# Designing a minibinder for an EthD domain-containing protein

Our target is a bacterial EthD domain-containing protein: MFKIIMLVKKKTELDTEAFIARWQQHSEKVLGLKDVLNIRHYAKTLPFQAGAQPATQRGTLPFAFDAMGELWYDSRDDFQRARETEAGQAALAALREDEAEFVDLQHSVMWFGEEERVI

We start from this minibinder: GLSKEELRKVYRKFASLYADIYGLARKKGASQEEAIGLAKAVLDFAKEVEKKGDPELAEKKMKEAKELLEKFEKMSKEEIKEYLKKQ

Co-folded model of the target and the binder:
């Protein structure tokens, strides 16, 4: 499946609870627009902060973000076709406008990938 | 008139109202095609504003789009279908 991953930095003026609540409102808007945007799945991942951290245990770099968002499409073509319609362009602009209320885009990372499910 | 950057911001405001109308129509059980049709007027407003670049027209059409959202929030699915037949 084609997928979008965003490693999210929250806006500094939001504490963690405000960020989570604001993202809940955003995810409801994503859900309402999934059909016009051809979104198959949408997931939000918050860090789990119990016990030893992977950077300490595994020698990885520390996690430098506040959360992760993920979007799936059946194919890259389904992703592209949704962005070529007037309705899809308006829906995307709306989601980007809403995202700007709680995401610090300058310190966030976004990338595209092809996901192969191994199990 | 409005600058290119100001027109982009105005379009995003219209797009937000488009998405609100689309989403509420879908929540009420309207089809995707019906929801697109119901929200189409807001995109037509955005195009008119972009063509003319007039800040007073932008304010007027923004107010009209918000009034449409309020009107459609009160409609049932059946009223949406009837509204679309008249358009």
């Amino acid at each position: 499946m084609f997928k979008i991953i965003m490693l999210v930095k929250k806006k500094t003026e939001l504490d963690t609870e405000a960020f989570i609540a604001r993202w809940q409102q955003h995810s409801e808007k994503v859900l309402g627009l999934k059909d016009v945007l051809n979104i198959r799945h949408y997931a939000k991942t918050l860090p789990f902060q119990a016990g030893a951290q992977p950077a300490t245990q595994r020698g990885t770099l520390p996690f430098a973000f506040d959360a992760m968002g993920e979007l799936w499409y059946d194919s890259r073509d389904d992703f592209q076709r949704a962005r070529e319609t007037e309705a899809g362009q308006a829906a995307l602009a709306a989601l980007r406008e809403d995202e700007a209320e709680f995401v610090d885009l300058q310190h966030s990372v976004m990338w595209f990938g092809e996901e192969e499910r191994v199990i | 008139g409005l600058s290119k950057e100001e027109l982009r911001k105005v379009y995003r405001k219209f797009a937000s109202l488009y998405a609100d109308i689309y989403g509420l129509a879908r929540k009420k059980g309207a089809s995707q095609e019906e929801a697109i049709g119901l929200a189409k007027a807001v995109l037509d407003f955005a195009k008119e504003v972009e063509k003319k670049g007039d800040p007073e027209l932008a304010e007027k059409k923004m107010k009209e789009a918000k009034e449409l959202l309020e009107k459609f929030e009160k409609m049932s699915k059946e009223e949406i279908k009837e509204y679309l037949k008249k358009q």

All structures and binding changes here are computed predictions, with none measured in the lab.

## The binder's second helix

In round 1 we make p.Ala41Pro. Binder Ala41 sits in helix 2 and has no lasting contact with the target. The substitution is predicted to boost binding, so this design becomes the current lead, on which we build. The proline makes no lasting contact either. Proline often bends a helix and might shift its neighbors, but the contacts do not explain the gain.

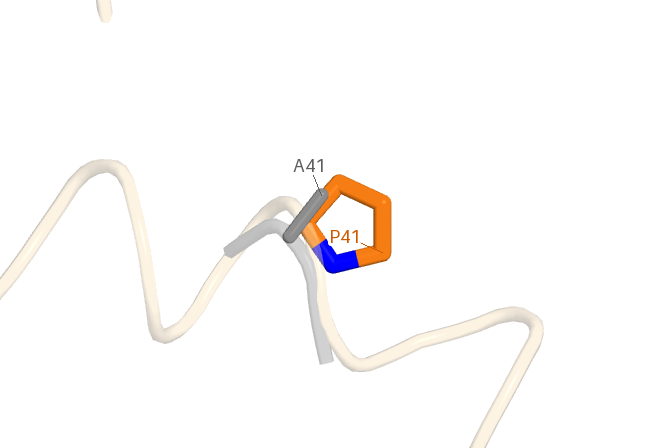
Here is p.Ala41Pro, with no target residue near enough to draw; close-ups show the old side chain in gray, the new one in orange and any target residues in blue. Only one of the repeated predictions is pictured each time, with dashes for its possible hydrogen bonds; the text follows the consensus of the predictions, so the two can differ.

## Along the first helix

Round 2 brings p.Gly23Asp, at a helix 1 glycine that just grazes target Gly32. The design ranks far worse, and we keep the glycine. The binder can no longer be placed on the target with confidence, so we have no new contacts to inspect. One possibility is that a carboxylate pressed against this surface loses water without finding a suitable partner.

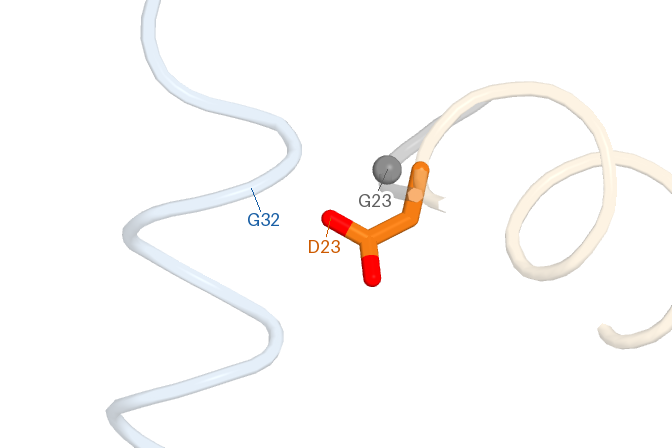
The substitution p.Gly23Asp is shown beside target Gly32.

For round 3, consider p.Tyr18Phe. The binder's tyrosine, also in helix 1, rests against target Ala87 and Ala90. This variant ranks better and takes over as the current lead. Phenylalanine touches the same alanines. Their methyl groups offer a hydroxyl no hydrogen bond, so removing it probably suits this nonpolar patch while preserving the ring's fit.

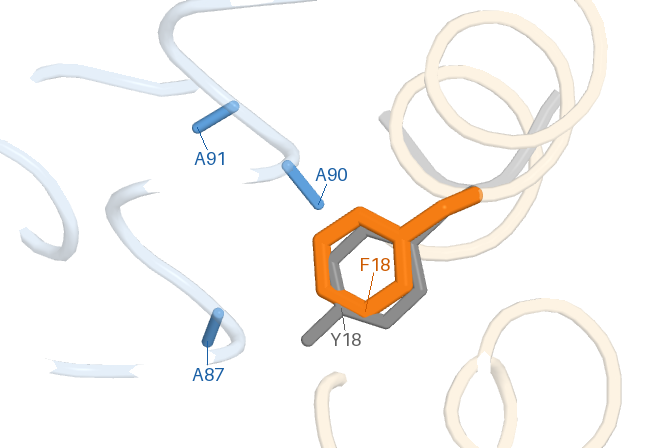
We see p.Tyr18Phe with target Ala87, Ala90 and Ala91.

## The third and fourth helices

Round 4 is p.Lys61Arg, at a helix 3 lysine with no persistent target contact. Predicted binding is essentially unchanged, and the lysine stays. Arginine does not engage the target either. Binder Lys47 picks up a packing contact with target Glu86, with no apparent benefit.

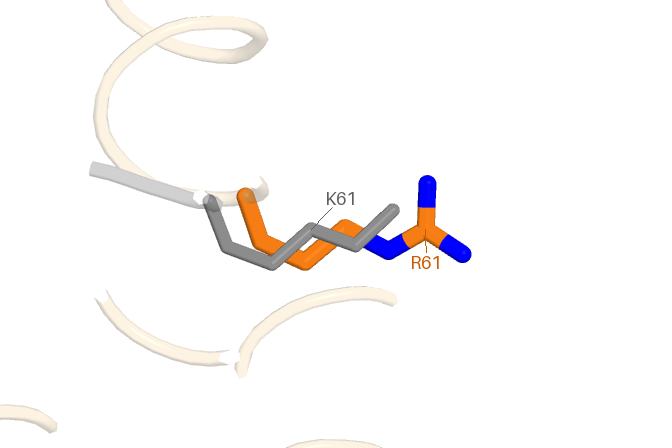
This is p.Lys61Arg, with no target residue within drawing range.

In round 5 we try p.Ile80Gln in helix 4, where the isoleucine likewise has no regular partner on the target. The design ranks level with the current lead and is set aside. Glutamine finds no partner either, which is probably why the added polarity matters so little.

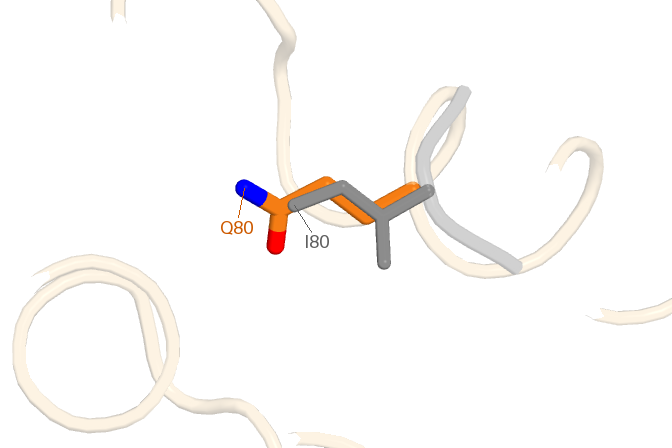
The view of p.Ile80Gln has no target residue nearby.

## Where the first helix meets the target's helices

Round 6 takes us to p.Ala15Leu. Binder Ala15 lies against target Ala90 and Ala93. Leucine is predicted to diminish binding sharply, so we retain alanine. The larger side chain still touches target Ala90 but loses Ala93. Facing alanines let helices approach closely, and leucine likely needs more room than this junction offers.

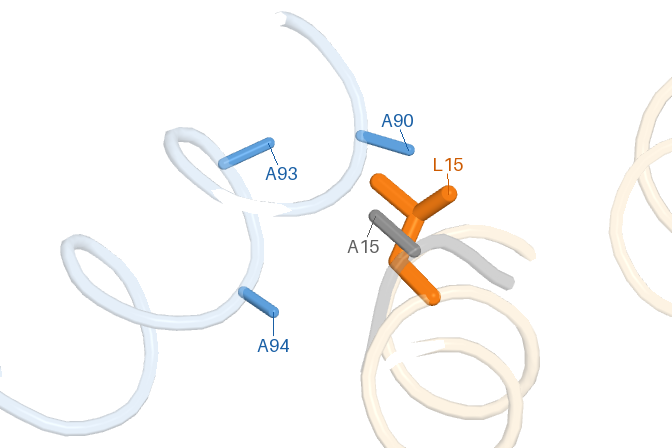
Target Ala90, Ala93 and Ala94 are drawn around p.Ala15Leu.

With round 7 we revisit binder position 23, through p.Gly23Ile. In the current lead, the glycine holds no consistent target contact. Isoleucine ranks better, and we carry it forward alongside binder Pro41 and Phe18. It settles against target Lys29, Gly32 and Leu33. A lysine's hydrocarbon stem, an exposed glycine and a leucine together offer a largely nonpolar surface, which isoleucine plausibly covers well. Since there is room for a side chain, the trouble with aspartate was more likely its charge than its size.

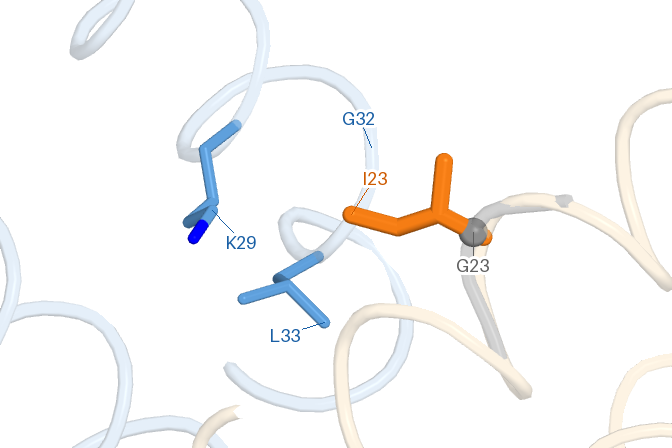
Here p.Gly23Ile appears with target Lys29, Gly32 and Leu33.

Round 8 is p.Phe18Trp, enlarging the binder ring that lies on target Ala87 and Ala90. The ranking hardly moves, and phenylalanine stays. Tryptophan keeps those contacts and also reaches target Val36 and Ala91. Notice that touching more of the target need not help; perhaps the cost of fitting the larger ring offsets the extra packing.

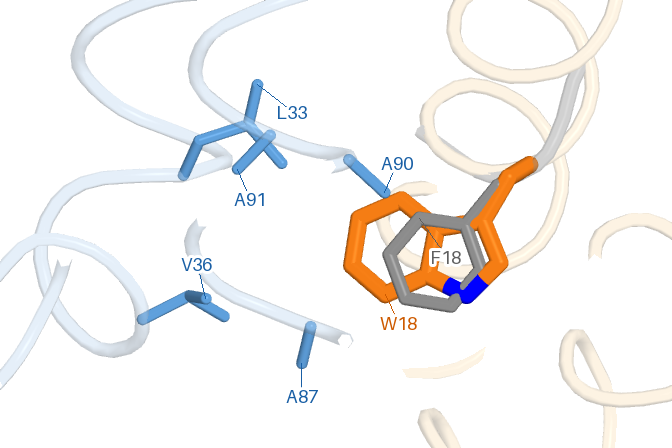
We see p.Phe18Trp among target Leu33, Val36, Ala87, Ala90 and Ala91.

In round 9, p.Phe18Glu puts an acid in place of that same ring over target Ala87 and Ala90. This is predicted to diminish binding, and we leave it behind. Glutamate only brushes target Ala90. A salt bridge appears between binder Lys40 and target Glu86, but apparently cannot make up for trading nonpolar packing for a charge beside the alanines.

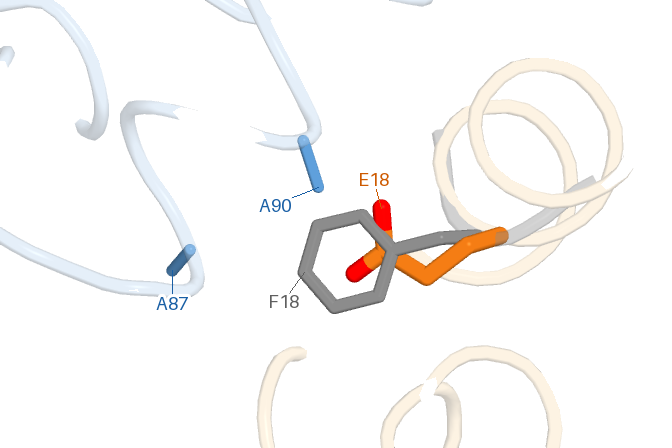
The substitution p.Phe18Glu is drawn with target Ala87 and Ala90.

## Around target Leu33 and Asp35

Round 10 gives us p.Gln32Met. Binder Gln32, in helix 2, leans on target Asp35. We get a comparable ranking, so the current lead stands. Methionine touches target Asp35 and adds Val36, which suggests that glutamine's amide is dispensable and that a little more nonpolar contact here is worth little.

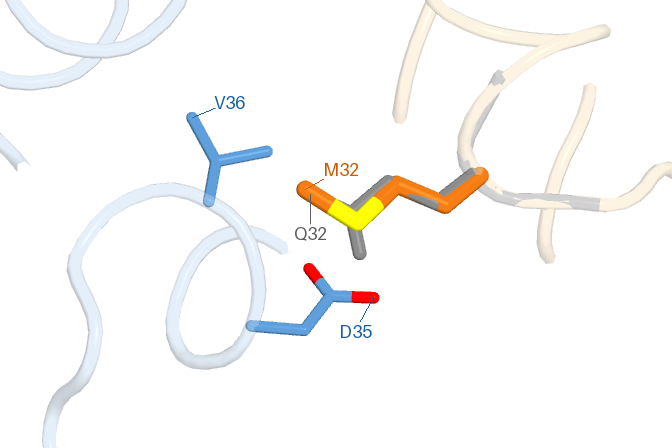
Target Asp35 and Val36 accompany p.Gln32Met.

Round 11 is p.Ala19Leu, at a helix 1 alanine that sits against target Leu33. The result ranks far worse and is dropped. Leucine itself contacts target Lys29, Leu33 and Ala94, but look at its neighbors: binder Asp20 loses its salt bridge to target Lys29, and binder Ile23 comes off target Leu33. The added bulk seems to win contacts by disrupting more useful ones.

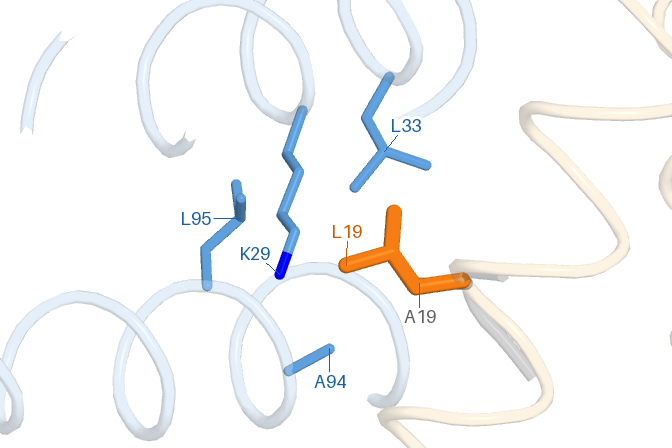
Here is p.Ala19Leu with target Lys29, Leu33, Ala94 and Leu95.

## Along the second helix

Round 12 reverses a charge with p.Glu50Lys. This helix 2 glutamate has no sustained contact with the target. The substitution is neutral for predicted binding and is not kept. Lysine forms no sustained contact either, so the target probably feels little of the charge at this position.

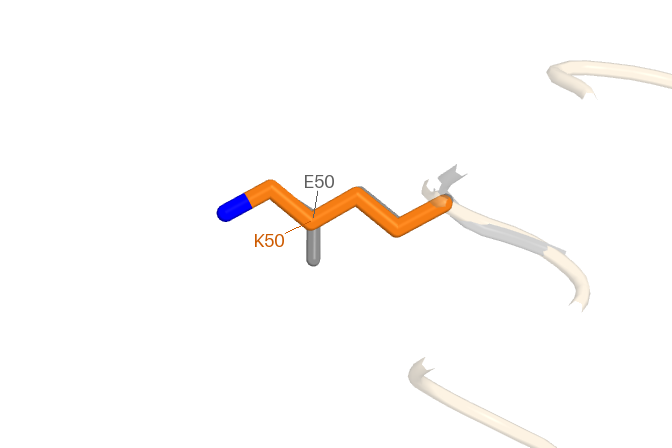
No target residue lies close enough to appear with p.Glu50Lys.

In round 13, p.Gln32Asn shortens the binder side chain that meets target Asp35. It ranks about even with the current lead, which keeps its glutamine. Asparagine only skims target Asp35 and Val36. Taken with methionine, this suggests a tolerant position, where neither closer nor looser contact counts for much.

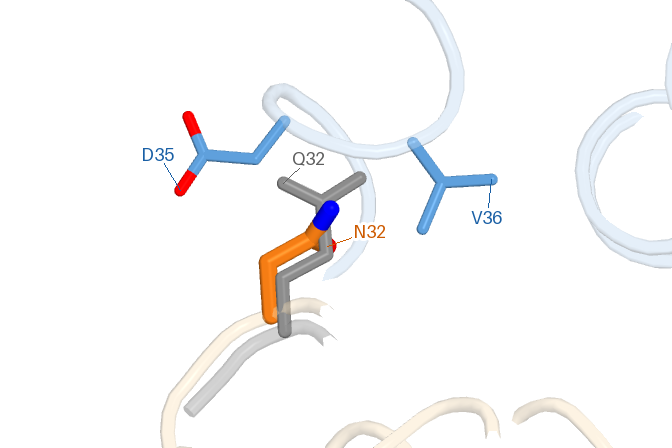
We see p.Gln32Asn next to target Asp35 and Val36.

For round 14 we make p.Leu43Tyr. Binder Leu43 reaches from helix 2 to target Glu86 and Ala90. Tyrosine ranks worse, so leucine remains. The ring touches target Glu86 but misses Ala90, and the salt bridge from binder Lys47 to target Glu86 is lost. A long, rigid side chain probably fits this space poorly and disturbs the charge pair beside it.

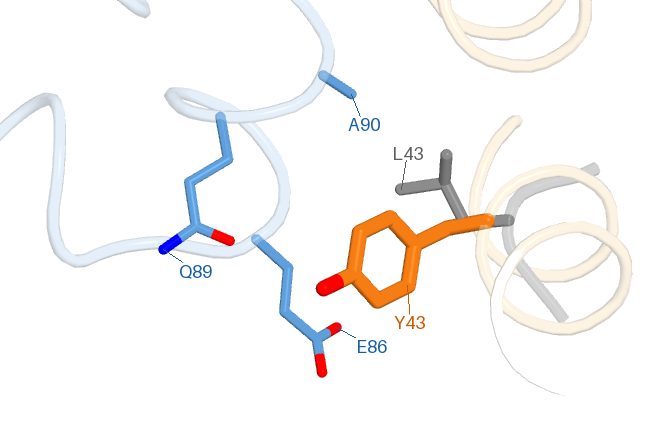
Target Glu86, Gln89 and Ala90 are shown with p.Leu43Tyr.

## The middle of the first helix

Round 15 is p.Ala19Met, again replacing the binder alanine that faces target Leu33. Methionine is predicted to diminish binding, and we stay with alanine. Like leucine, it contacts target Lys29, Leu33 and Ala94 and costs binder Asp20 its salt bridge to target Lys29. This time binder Ile23 keeps its contacts, and binder Ala15 gains one with target Ala94. Flexibility may explain why methionine does less harm than leucine, but both appear too large.

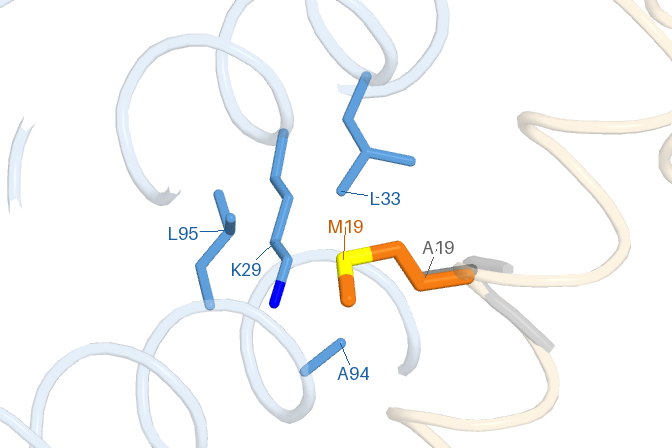
Here p.Ala19Met sits among target Lys29, Leu33, Ala94 and Leu95.

In round 16 we try p.Ala15Phe, where the binder's methyl group meets target Ala90 and Ala93. This design ranks far worse, and we discard it. The ring still touches both alanines, yet binder Tyr11 loses its packing against target Ala93, and the bridge from binder Asp20 to target Lys29 breaks. As with leucine at this position, the likely cause is bulk wedged between closely spaced helices.

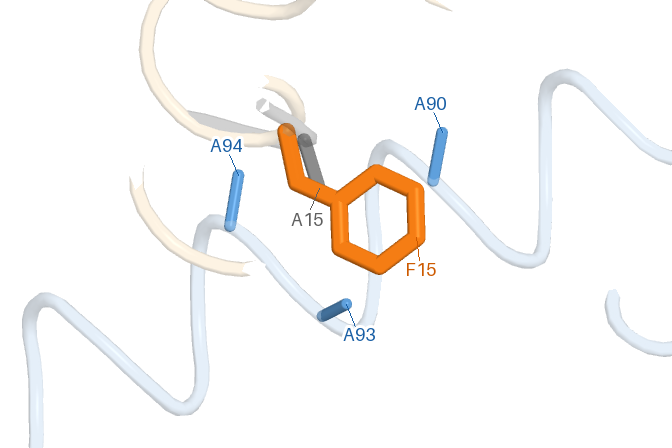
The substitution p.Ala15Phe appears with target Ala90, Ala93 and Ala94.

Round 17, p.Phe18Ile, swaps the binder ring on target Ala87 and Ala90 for a branched aliphatic group. It ranks worse, and phenylalanine is retained. Isoleucine reaches only target Ala90, while binder Leu43 loses its contact with that residue. Across the variants at position 18, being nonpolar seems insufficient: the breadth of an aromatic ring probably helps span the patch.

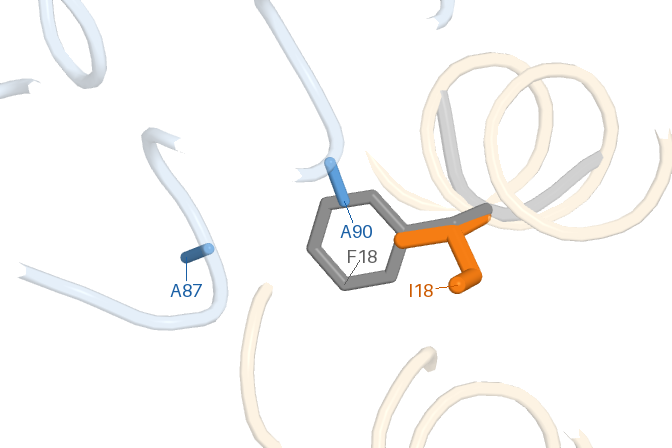
We see p.Phe18Ile beside target Ala87 and Ala90.

Round 18 brings p.Ser16Tyr. Binder Ser16 makes only glancing contact with target Ala94 and Glu97. Predicted binding stays much the same, so we keep serine. Tyrosine lies against target Lys29, Glu97 and Asp98, and forms a hydrogen bond to that aspartate. These charged residues interact well with water, so the new contacts may merely replace what they displace.

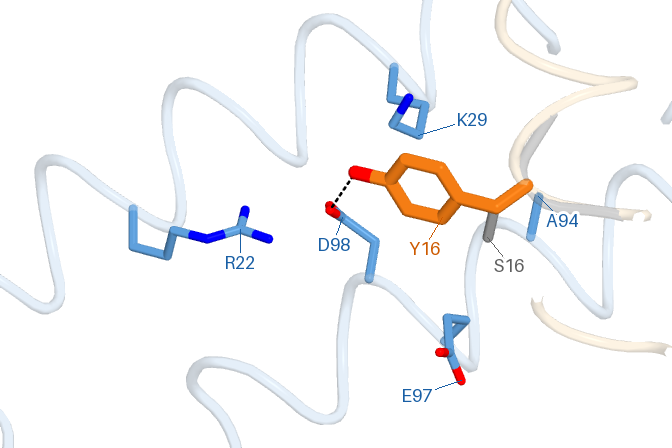
Target Arg22, Lys29, Ala94, Glu97 and Asp98 are drawn around p.Ser16Tyr.

## The whole interface

Our best design carries p.Tyr18Phe + p.Gly23Ile + p.Ala41Pro. It ranks far better than the starting design, and its interface is predicted with confidence.

Here is its sequence: GLSKEELRKVYRKFASLFADIYILARKKGASQEEAIGLAKPVLDFAKEVEKKGDPELAEKKMKEAKELLEKFEKMSKEEIKEYLKKQ

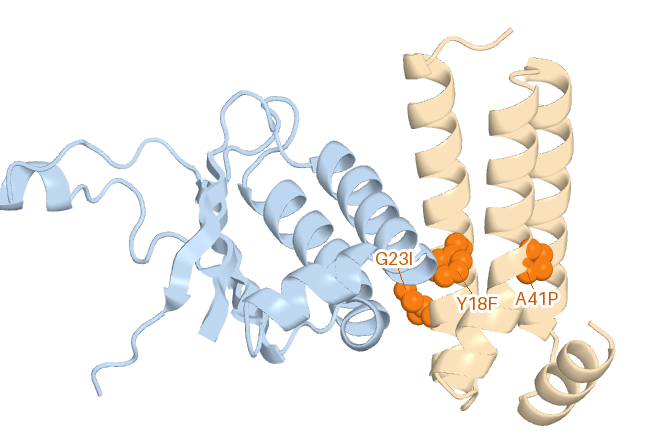
The whole final complex shows the target in pale blue and the binder in pale orange, with side chains that differ from the start as orange spheres.

So what does this target want from a binder? The predictions favor a close, nonpolar fit along binder helix 1. That means small side chains at positions 15 and 19, where alanines face target Ala90, Ala93 and Leu33. At binder position 18 they favor an aromatic ring over target Ala87 and Ala90, with phenylalanine ahead of tyrosine and level with tryptophan. At binder position 23 they favor a hydrophobic side chain such as isoleucine, covering target Lys29, Gly32 and Leu33. In binder helix 2, leucine is preferred to tyrosine at 43, and Pro41 helps for reasons that remain unclear.

Around that core, the modelled salt bridges join binder Asp20, Arg26 and Lys47 to target Lys29, Asp35 and Glu86, respectively. Binder Tyr11 hydrogen-bonds to the backbone of target Ala90, and binder Tyr22 to target Asp35 while covering Leu33 and Val36. Binder Arg12 and Ile36 rest on target Glu97 and Ala87. None of these binder residues is varied here, so their individual worth is untested.

The predictions argue against bulk at binder positions 15 and 19, acids at 18 and 23, and giving up the ring at 18. They are largely indifferent to the substitutions tried at 16, 32, 50, 61 and 80. Above all, they favor covering open nonpolar surface while leaving the close fit between the helices undisturbed.